The target was the NTP pyrophosphohydrolase MazG putative catalytic core domain-containing protein from Micromonosporaceae: MIERMTDRWRREVADQEAAVAAGTLPRDEAYAAKAWPAEFIVGVDAALAAYERDVAELGTAPADKAIWAAVERVVLALNGVDEDFGGHIDTITREELCEYIDDVLTATGVDVEALTARRGRDGSELTDEWRDW

The starting design was a 94-residue minibinder: SRRFERARRDFERIARELIDAFLRLEAKRGRGNPRVREFGFYIKAFIERSERLIDKIQAFERAGDRGQARRRLVRLEIANDDARRQLAEVRREL

This is the structural model for those sequences.
């Protein structure tokens, strides 16, 4: 199973909260919760969970159109999360999300390099068509 | 690969320069300054993410998976480019 970046975000927030409680980190230096507010994490999780379900439901040897529809849906959902938080997705978060979207497809056997080439795109451009972040 | 080695060397140089810029900004504005904390968090995230990318690229190269290695290499190059922009911005603030 691929670890979601949201699990790492939650751990870092929890670790900083524990350090604040232990007196080893000042509250004003506990930046993780500001970087990833709880409601932002929930929104990203929901989008990724729906995407994972969509991809799992594609079955074996899915048509390109169905794969691209799943990618479009998750990217549009993340556009909504980003917009709800005033453009909160930064460069680091964007690159993590783009990689995760690729990883989920690749884990099911989709050849992302070939898929994007058939659409005239570079393999790194899987999410670019719809992405506002 | 030669492209990967260049990107890895760039990452290492950029990381050192970011840390130097952070120390200078901290000296100028103080540890509690919001900009200092924001930049410090960025550097930590950049280094941790880039190190994970480098590990993945090496693993994919050993496995012969050129496509996955190449896609991750592009991500590392993008991260380096962004880090250069952040470094330039902070240097103008010094």
């Amino acid at each position: 199973m691929i670890e979601r970046m949201t699990d790492r975000w939650r751990r870092e927030v929890a670790d900083q909260e524990a350090a604040v409680a232990a007196g080893t980190l000042p509250r004003d230096e506990a930046y993780a919760a500001k970087a990833w507010p709880a409601e932002f994490i929930v929104g990203v999780d929901a989008a990724l969970a729906a995407y994972e379900r969509d991809v799992a439901e594609l079955g074996t040897a899915p048509a390109d159109k169905a794969i691209w529809a799943a990618v479009e849906r998750v990217v549009l959902a993340l556009n909504g999360v980003d917009e709800d938080f005033g453009g909160h997705i930064d460069t680091i978060t964007r690159e993590e999300l783009c990689e995760y979207i690729d990883d989920v497809l690749t884990a099911t056997g989709v050849d992302v390099e070939a898929l994007t080439a058939r659409r005239g795109r570079d393999g790194s451009e899987l999410t670019d068509e719809w992405r506002d972040w | 690969s030669r492209r990967f080695e260049r990107a890895r060397r760039d990452f290492e140089r950029i990381a050192r320069e970011l840390i130097d810029a952070f120390l200078r900004l901290e000296a100028k504005r103080g540890r509690g300054n919001p900009r200092v904390r924001e930049f410090g968090f960025y550097i930590k995230a950049f280094i941790e993410r880039s190190e994970r990318l480098i590990d993945k690229i090496q693993a994919f190269e050993r496995a012969g998976d050129r496509g996955q290695a190449r896609r991750r290499l592009v991500r590392l190059e993008i991260a380096n480019d962004d880090a250069r922009r952040q470094l330039a911005e902070v240097r103008r603030e010094l």

The site was mostly helical and rich in acidic side chains. The binder's helix 2 ran from the target's D28 and E29, across a nonpolar patch formed by Y31, A32, A35 and W36, to I92, E95, E96 and E99. The binder's helix 3 followed the target from T91 to T106 and also reached E113 and the loop from D122 to S124.

All structures and changes in binding described here were computed, not measured. Each design was compared with the baseline, the best version up to that point, and a replacement was carried forward only if it improved the prediction.

The first design carried G67Y in helix 3, where the glycine had only grazed the target's E113. G67Y was best thought of as a large downgrade to predicted binding. The variant could not be placed on the target with confidence, so the tyrosine's contacts were unknown. Glycine has no side chain to accommodate, and a bulky ring may simply have had no room this close to the target.

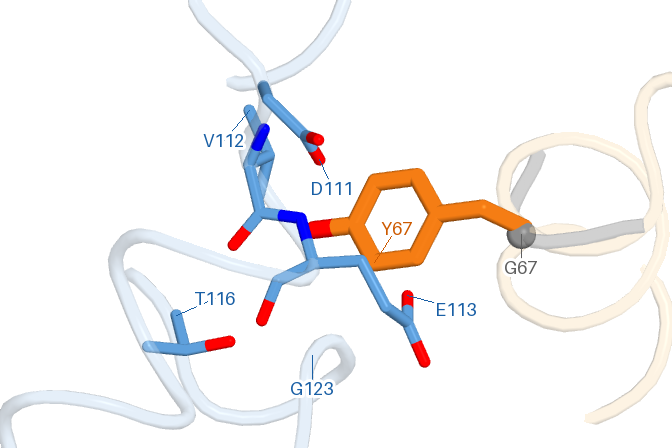
G67Y is laid onto the baseline's pose near target D111, V112, E113, T116 and G123, with the old residue in gray, the new one in orange and the target's residues in blue. In every panel, a dashed line is a polar contact in that particular model; only those that persist from model to model count as bonds in the text.

Further along helix 3, I78W replaced an isoleucine that had rested against the target's E95. By prediction, this made the binder looser than the baseline. The tryptophan leaned on the target's T91 instead. Elsewhere, binder E38 lost its contact with target Y31, and binder R75 lost its hydrogen bond to the backbone of target S124. Such scattered losses suggested that the large ring had nudged the whole binder out of position.

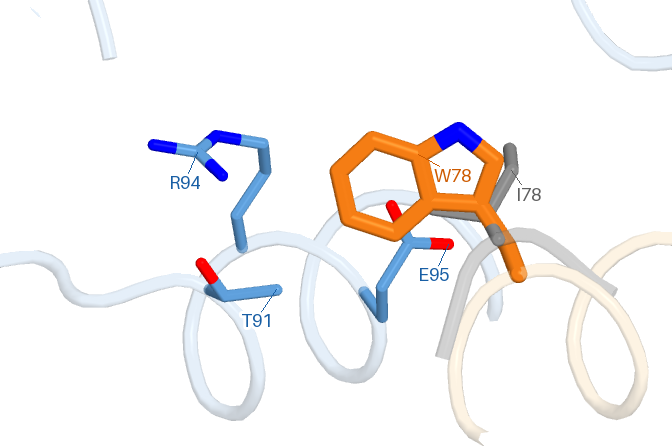
I78W is shown with target T91, R94 and E95.

D82T changed a helix 3 aspartate that had both touched the target's T91 and formed a hydrogen bond with it. With D82T in place, the modelled binder appeared to underperform the baseline. Threonine still touched T91, but the hydrogen bond was gone. Its hydroxyl has less reach than a carboxylate and carries no charge, so the missing polar interaction was the likely cost.

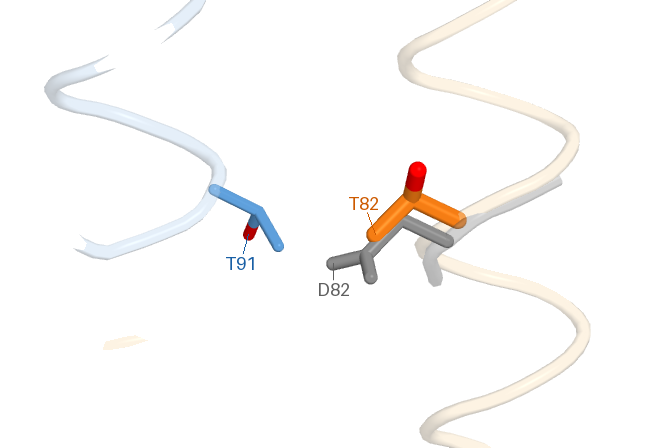
D82T is shown beside target T91.

Near the end of helix 3, E93L replaced a glutamate that had made no lasting contact with the target. E93L counted as neutral for predicted binding. The leucine found no partner either, which probably explained why swapping a charge for a hydrocarbon mattered so little. Binder R49 lost its hydrogen bond to the backbone of target E95, at no evident cost.

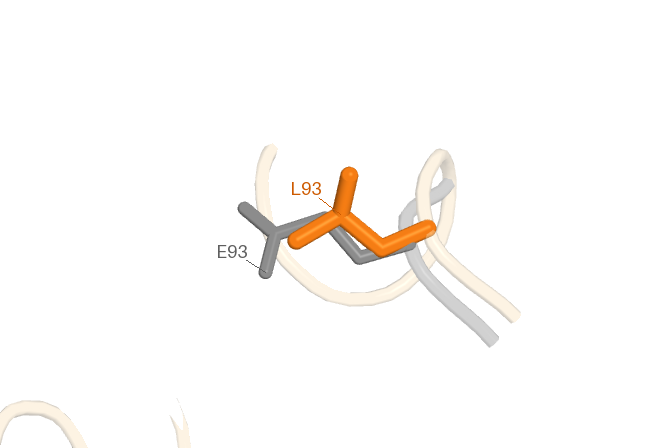
E93L is shown with no target residue near enough to be drawn.

In helix 2, Y42K put lysine in place of a tyrosine that had lain against the target's I92. The binder was predicted to be neither tighter nor looser than the baseline. Lysine only brushed I92, so the fuller contact made by the ring had apparently contributed little.

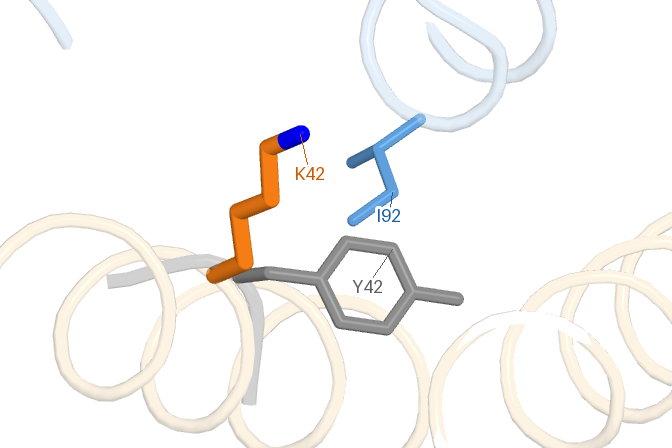
Y42K is shown beside target I92.

R71K altered a helix 3 arginine that had formed salt bridges with the target's D102 and E113 while lying against V112 and G123. With R71K in place, the binder fell far below the baseline in predicted binding. No reliable bound arrangement emerged, even though the positive charge was preserved. Arginine ends in a broad, flat guanidinium group that can donate hydrogen bonds in several directions, and the shorter lysine, ending in a compact amine, probably could not span the same acids.

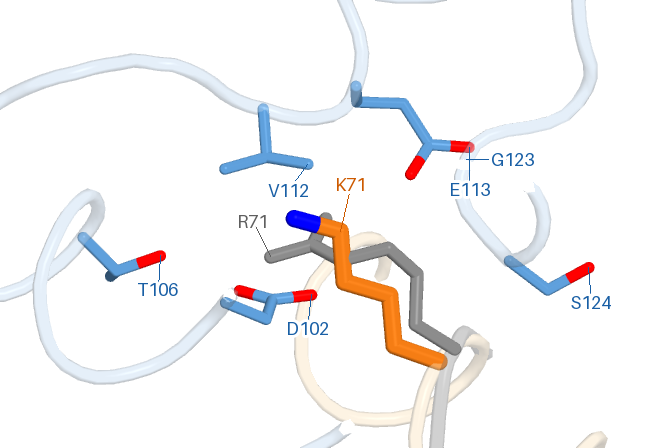
R71K is laid onto the baseline's pose among target D102, T106, V112, E113, G123 and S124.

Next door, R70K made the same exchange at an arginine that had paired with the target's E113 and D122. R70K amounted to a neutral replacement for computed binding. Lysine kept the salt bridge to D122 and gave up the one to E113, while binder R71 settled more closely against target D102 and E113. That closer fit may have offset the loss. Whether arginine to lysine was a conservative change thus depended on the position.

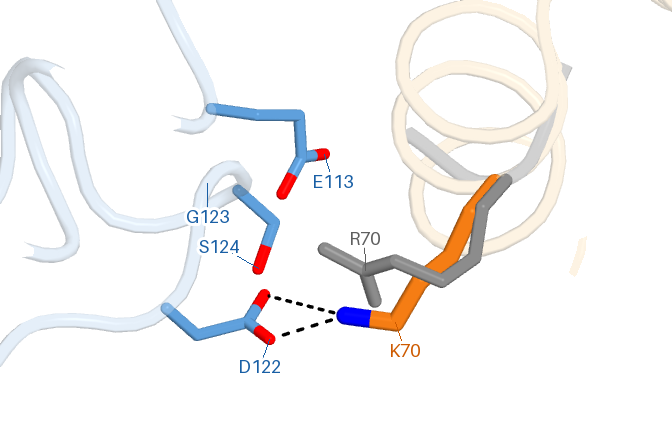
R70K is shown with target E113, D122, G123 and S124.

F46V shrank a helix 2 phenylalanine that had made only glancing contact with the target's I92. In the prediction, it left the binder about as tight as the baseline. Valine sat more fully against I92, but that small nonpolar contact was apparently too modest to matter.

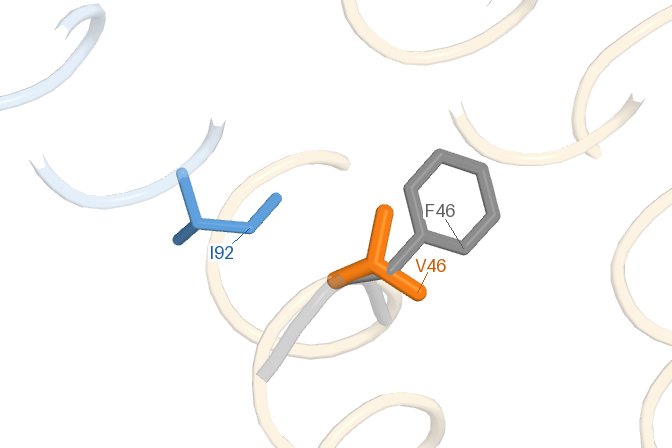
F46V is shown beside target I92.

Early in helix 2, R37V replaced an arginine that had lain along the target's D28 and E29 and donated a hydrogen bond to the backbone of D28. With R37V in place, the binder was predicted to outbind the baseline, and this design became the new baseline. Valine let go of D28, stayed against E29 and picked up the target's Y31. A compact nonpolar group may have suited the edge of the aromatic patch better than a long, flexible arginine, whose hydrogen bond had to compete with water.

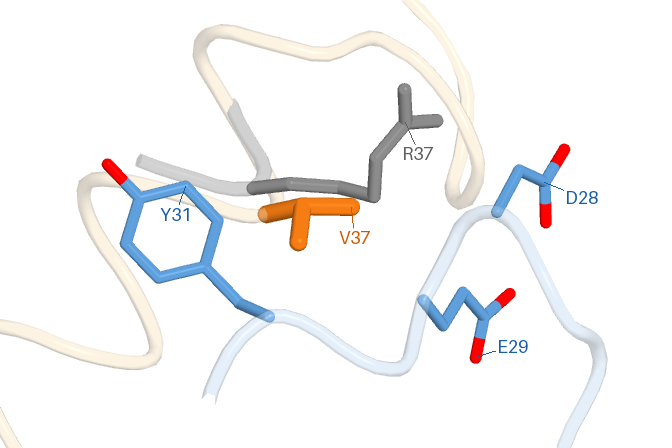
R37V is shown with target D28, E29 and Y31.

On that background, R31N changed a loop arginine that had touched the target's E29 and formed a salt bridge with it. R31N was best read as neutral for predicted binding. Asparagine scarcely reached E29, and binder R75 lost a contact with target C98. Salt bridges from flexible loops often add little net stability, which may have been the case here.

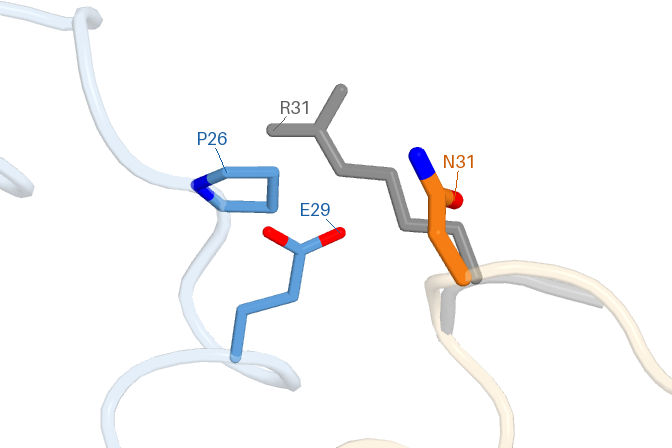
R31N is shown with target P26 and E29.

F46V was then tried alongside V37, with the phenylalanine again only skimming the target's I92. It made the modelled binder neither tighter nor looser than the baseline. Valine once more nestled against I92, while binder R75 slipped away from target C98. The change at position 37 seemed to have had no bearing on what position 46 would accept.

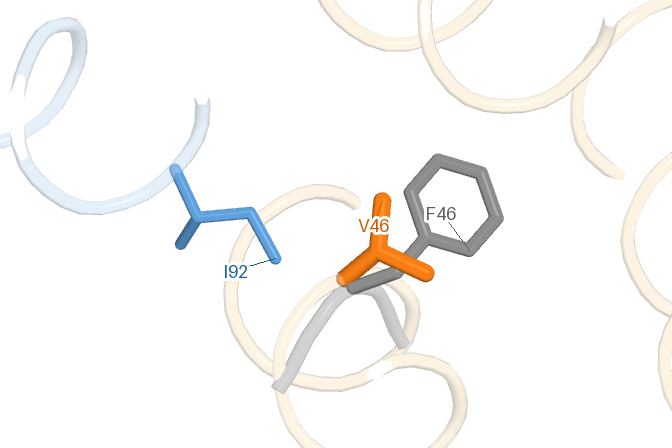
F46V is shown beside target I92 in the binder carrying V37.

F46L offered leucine in place of that same phenylalanine at the fringe of the target's I92. With F46L in place, the binder appeared to match the baseline in computed binding. Leucine, like valine, made fuller contact with I92. Nonpolar side chains of quite different size and shape had fared alike, suggesting that this position did not need a precise fit.

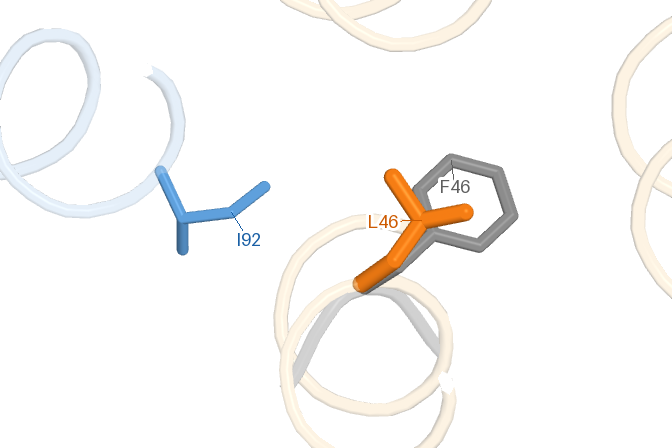
F46L is shown beside target I92.

E38V removed a helix 2 glutamate that had rested on the target's Y31. E38V registered as a neutral replacement for predicted binding. Valine kept the contact with Y31. The carbon portion of the glutamate had perhaps already given the ring what it could use, leaving the charge unimportant.

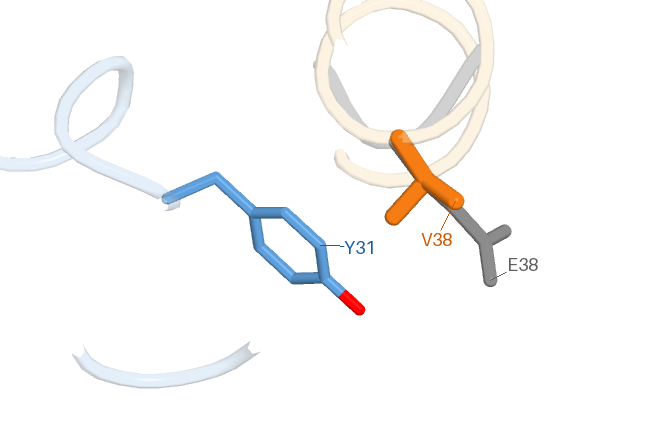
E38V is shown beside target Y31.

In the middle of helix 2, A45R lengthened an alanine that had only just reached the target's I92. By prediction, this made the binder tighter than the baseline, and R45 was carried forward with V37. The arginine lay against the target's W36 and I92, formed a salt bridge with D90 and made a hydrogen bond to T93, although binder R75 lost its contact with target C98. The likely explanation was that the whole side chain found a use: its carbon stem covered nonpolar surface, and its charged tip met polar partners beyond alanine's reach.

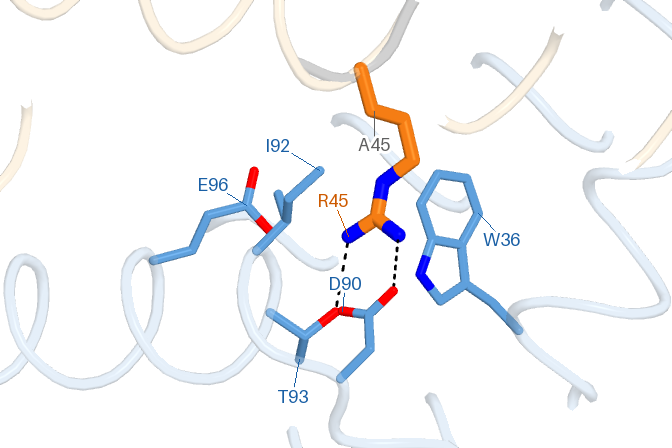
A45R is shown with target W36, D90, I92, T93 and E96.

One helical turn along, R49F replaced an arginine that had lain across the target's E95 and E96, with a hydrogen bond to the backbone of E95 and a salt bridge to E99. With R49F in place, the modelled binder appeared to outbind the baseline, so F49 joined V37 and R45. The ring gave up those polar bonds, stayed against E95 and E96, and added the target's I92. Binder R75 gained contacts with target C98 and E99 but lost its hydrogen bond to the backbone of S124, and binder R72 lost its salt bridge to target D102. Burying I92 and the glutamates' carbon stems plausibly outweighed these losses, since even an acidic surface has nonpolar parts.

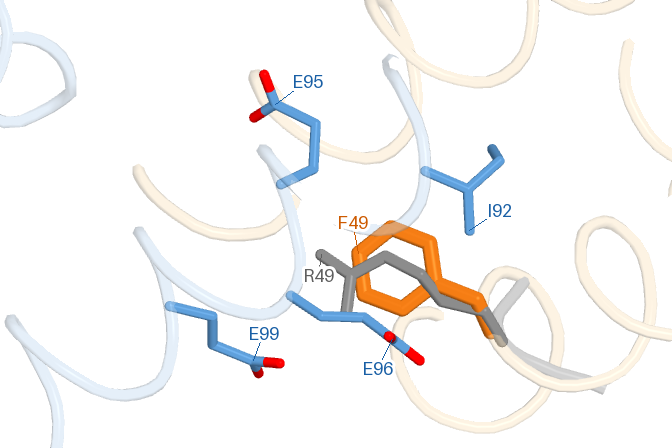
R49F is shown with target I92, E95, E96 and E99.

I78T returned to the helix 3 isoleucine that had leaned on the target's E95. I78T could be thought of as neutral for predicted binding. Threonine held the same contact, and binder R75 regained its hydrogen bond to the backbone of target S124. Threonine branches near the backbone as isoleucine does, so, set beside the tryptophan result, this suggested that size and shape mattered more here than polarity.

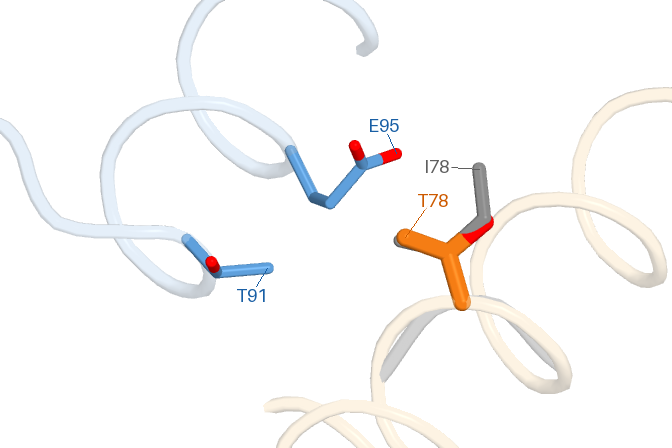
I78T is shown with target T91 and E95.

R52E reversed the charge of a helix 2 arginine that had formed a salt bridge with the target's E96 while pressing against the target's similarly charged R8. The binder was expected to be neither tighter nor looser than the baseline. Glutamate made no persistent contact with the target. Losing an attraction and relieving a repulsion may have roughly cancelled.

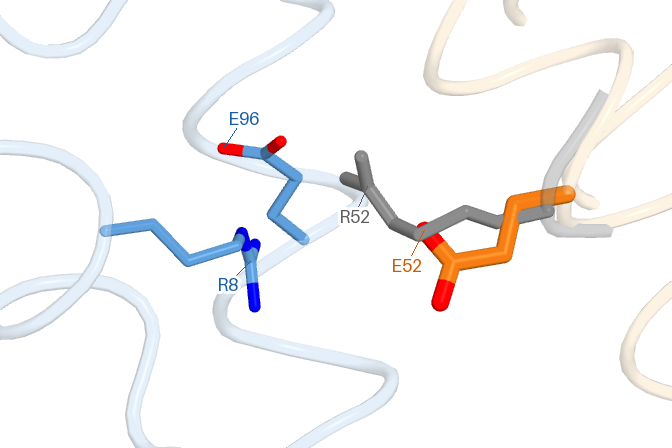
R52E is shown with target R8 and E96.

The best design overall was R37V+A45R+R49F, which had a confidently modelled interface and was predicted to bind far better than the start: SRRFERARRDFERIARELIDAFLRLEAKRGRGNPRVVEFGFYIKRFIEFSERLIDKIQAFERAGDRGQARRRLVRLEIANDDARRQLAEVRREL

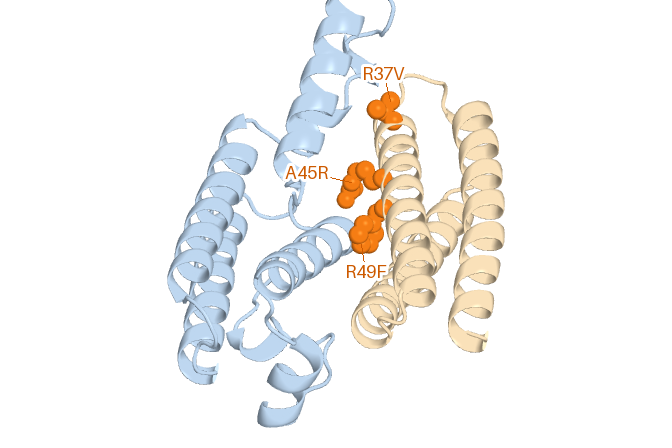
The whole final complex is shown with the target in pale blue, the binder in pale orange and the side chains of R37V+A45R+R49F as orange spheres.

Taken together, the predictions favored a binder that paired nonpolar contact along helix 2 with well-placed charges along helix 3. On helix 2, they favored a compact nonpolar residue at 37 beside target Y31, an arginine at 45 reaching target W36, D90 and T93, and an aromatic ring at 49 over target I92, E95 and E96. On helix 3, they favored arginine at 71 between target D102 and E113, and aspartate at 82 for its hydrogen bond to target T91. Binder F41 covered the target's nonpolar patch, and binder K44, K56, R72 and R75 paired with target acids, but none was varied, so their importance could only be inferred from their contacts.

The predictions tolerated the replacements tried at binder positions 31, 38, 42, 46, 52, 70 and 93, as well as threonine at 78. They argued against a bulky ring at 67 or 78, lysine at 71, and giving up the hydrogen bond at 82.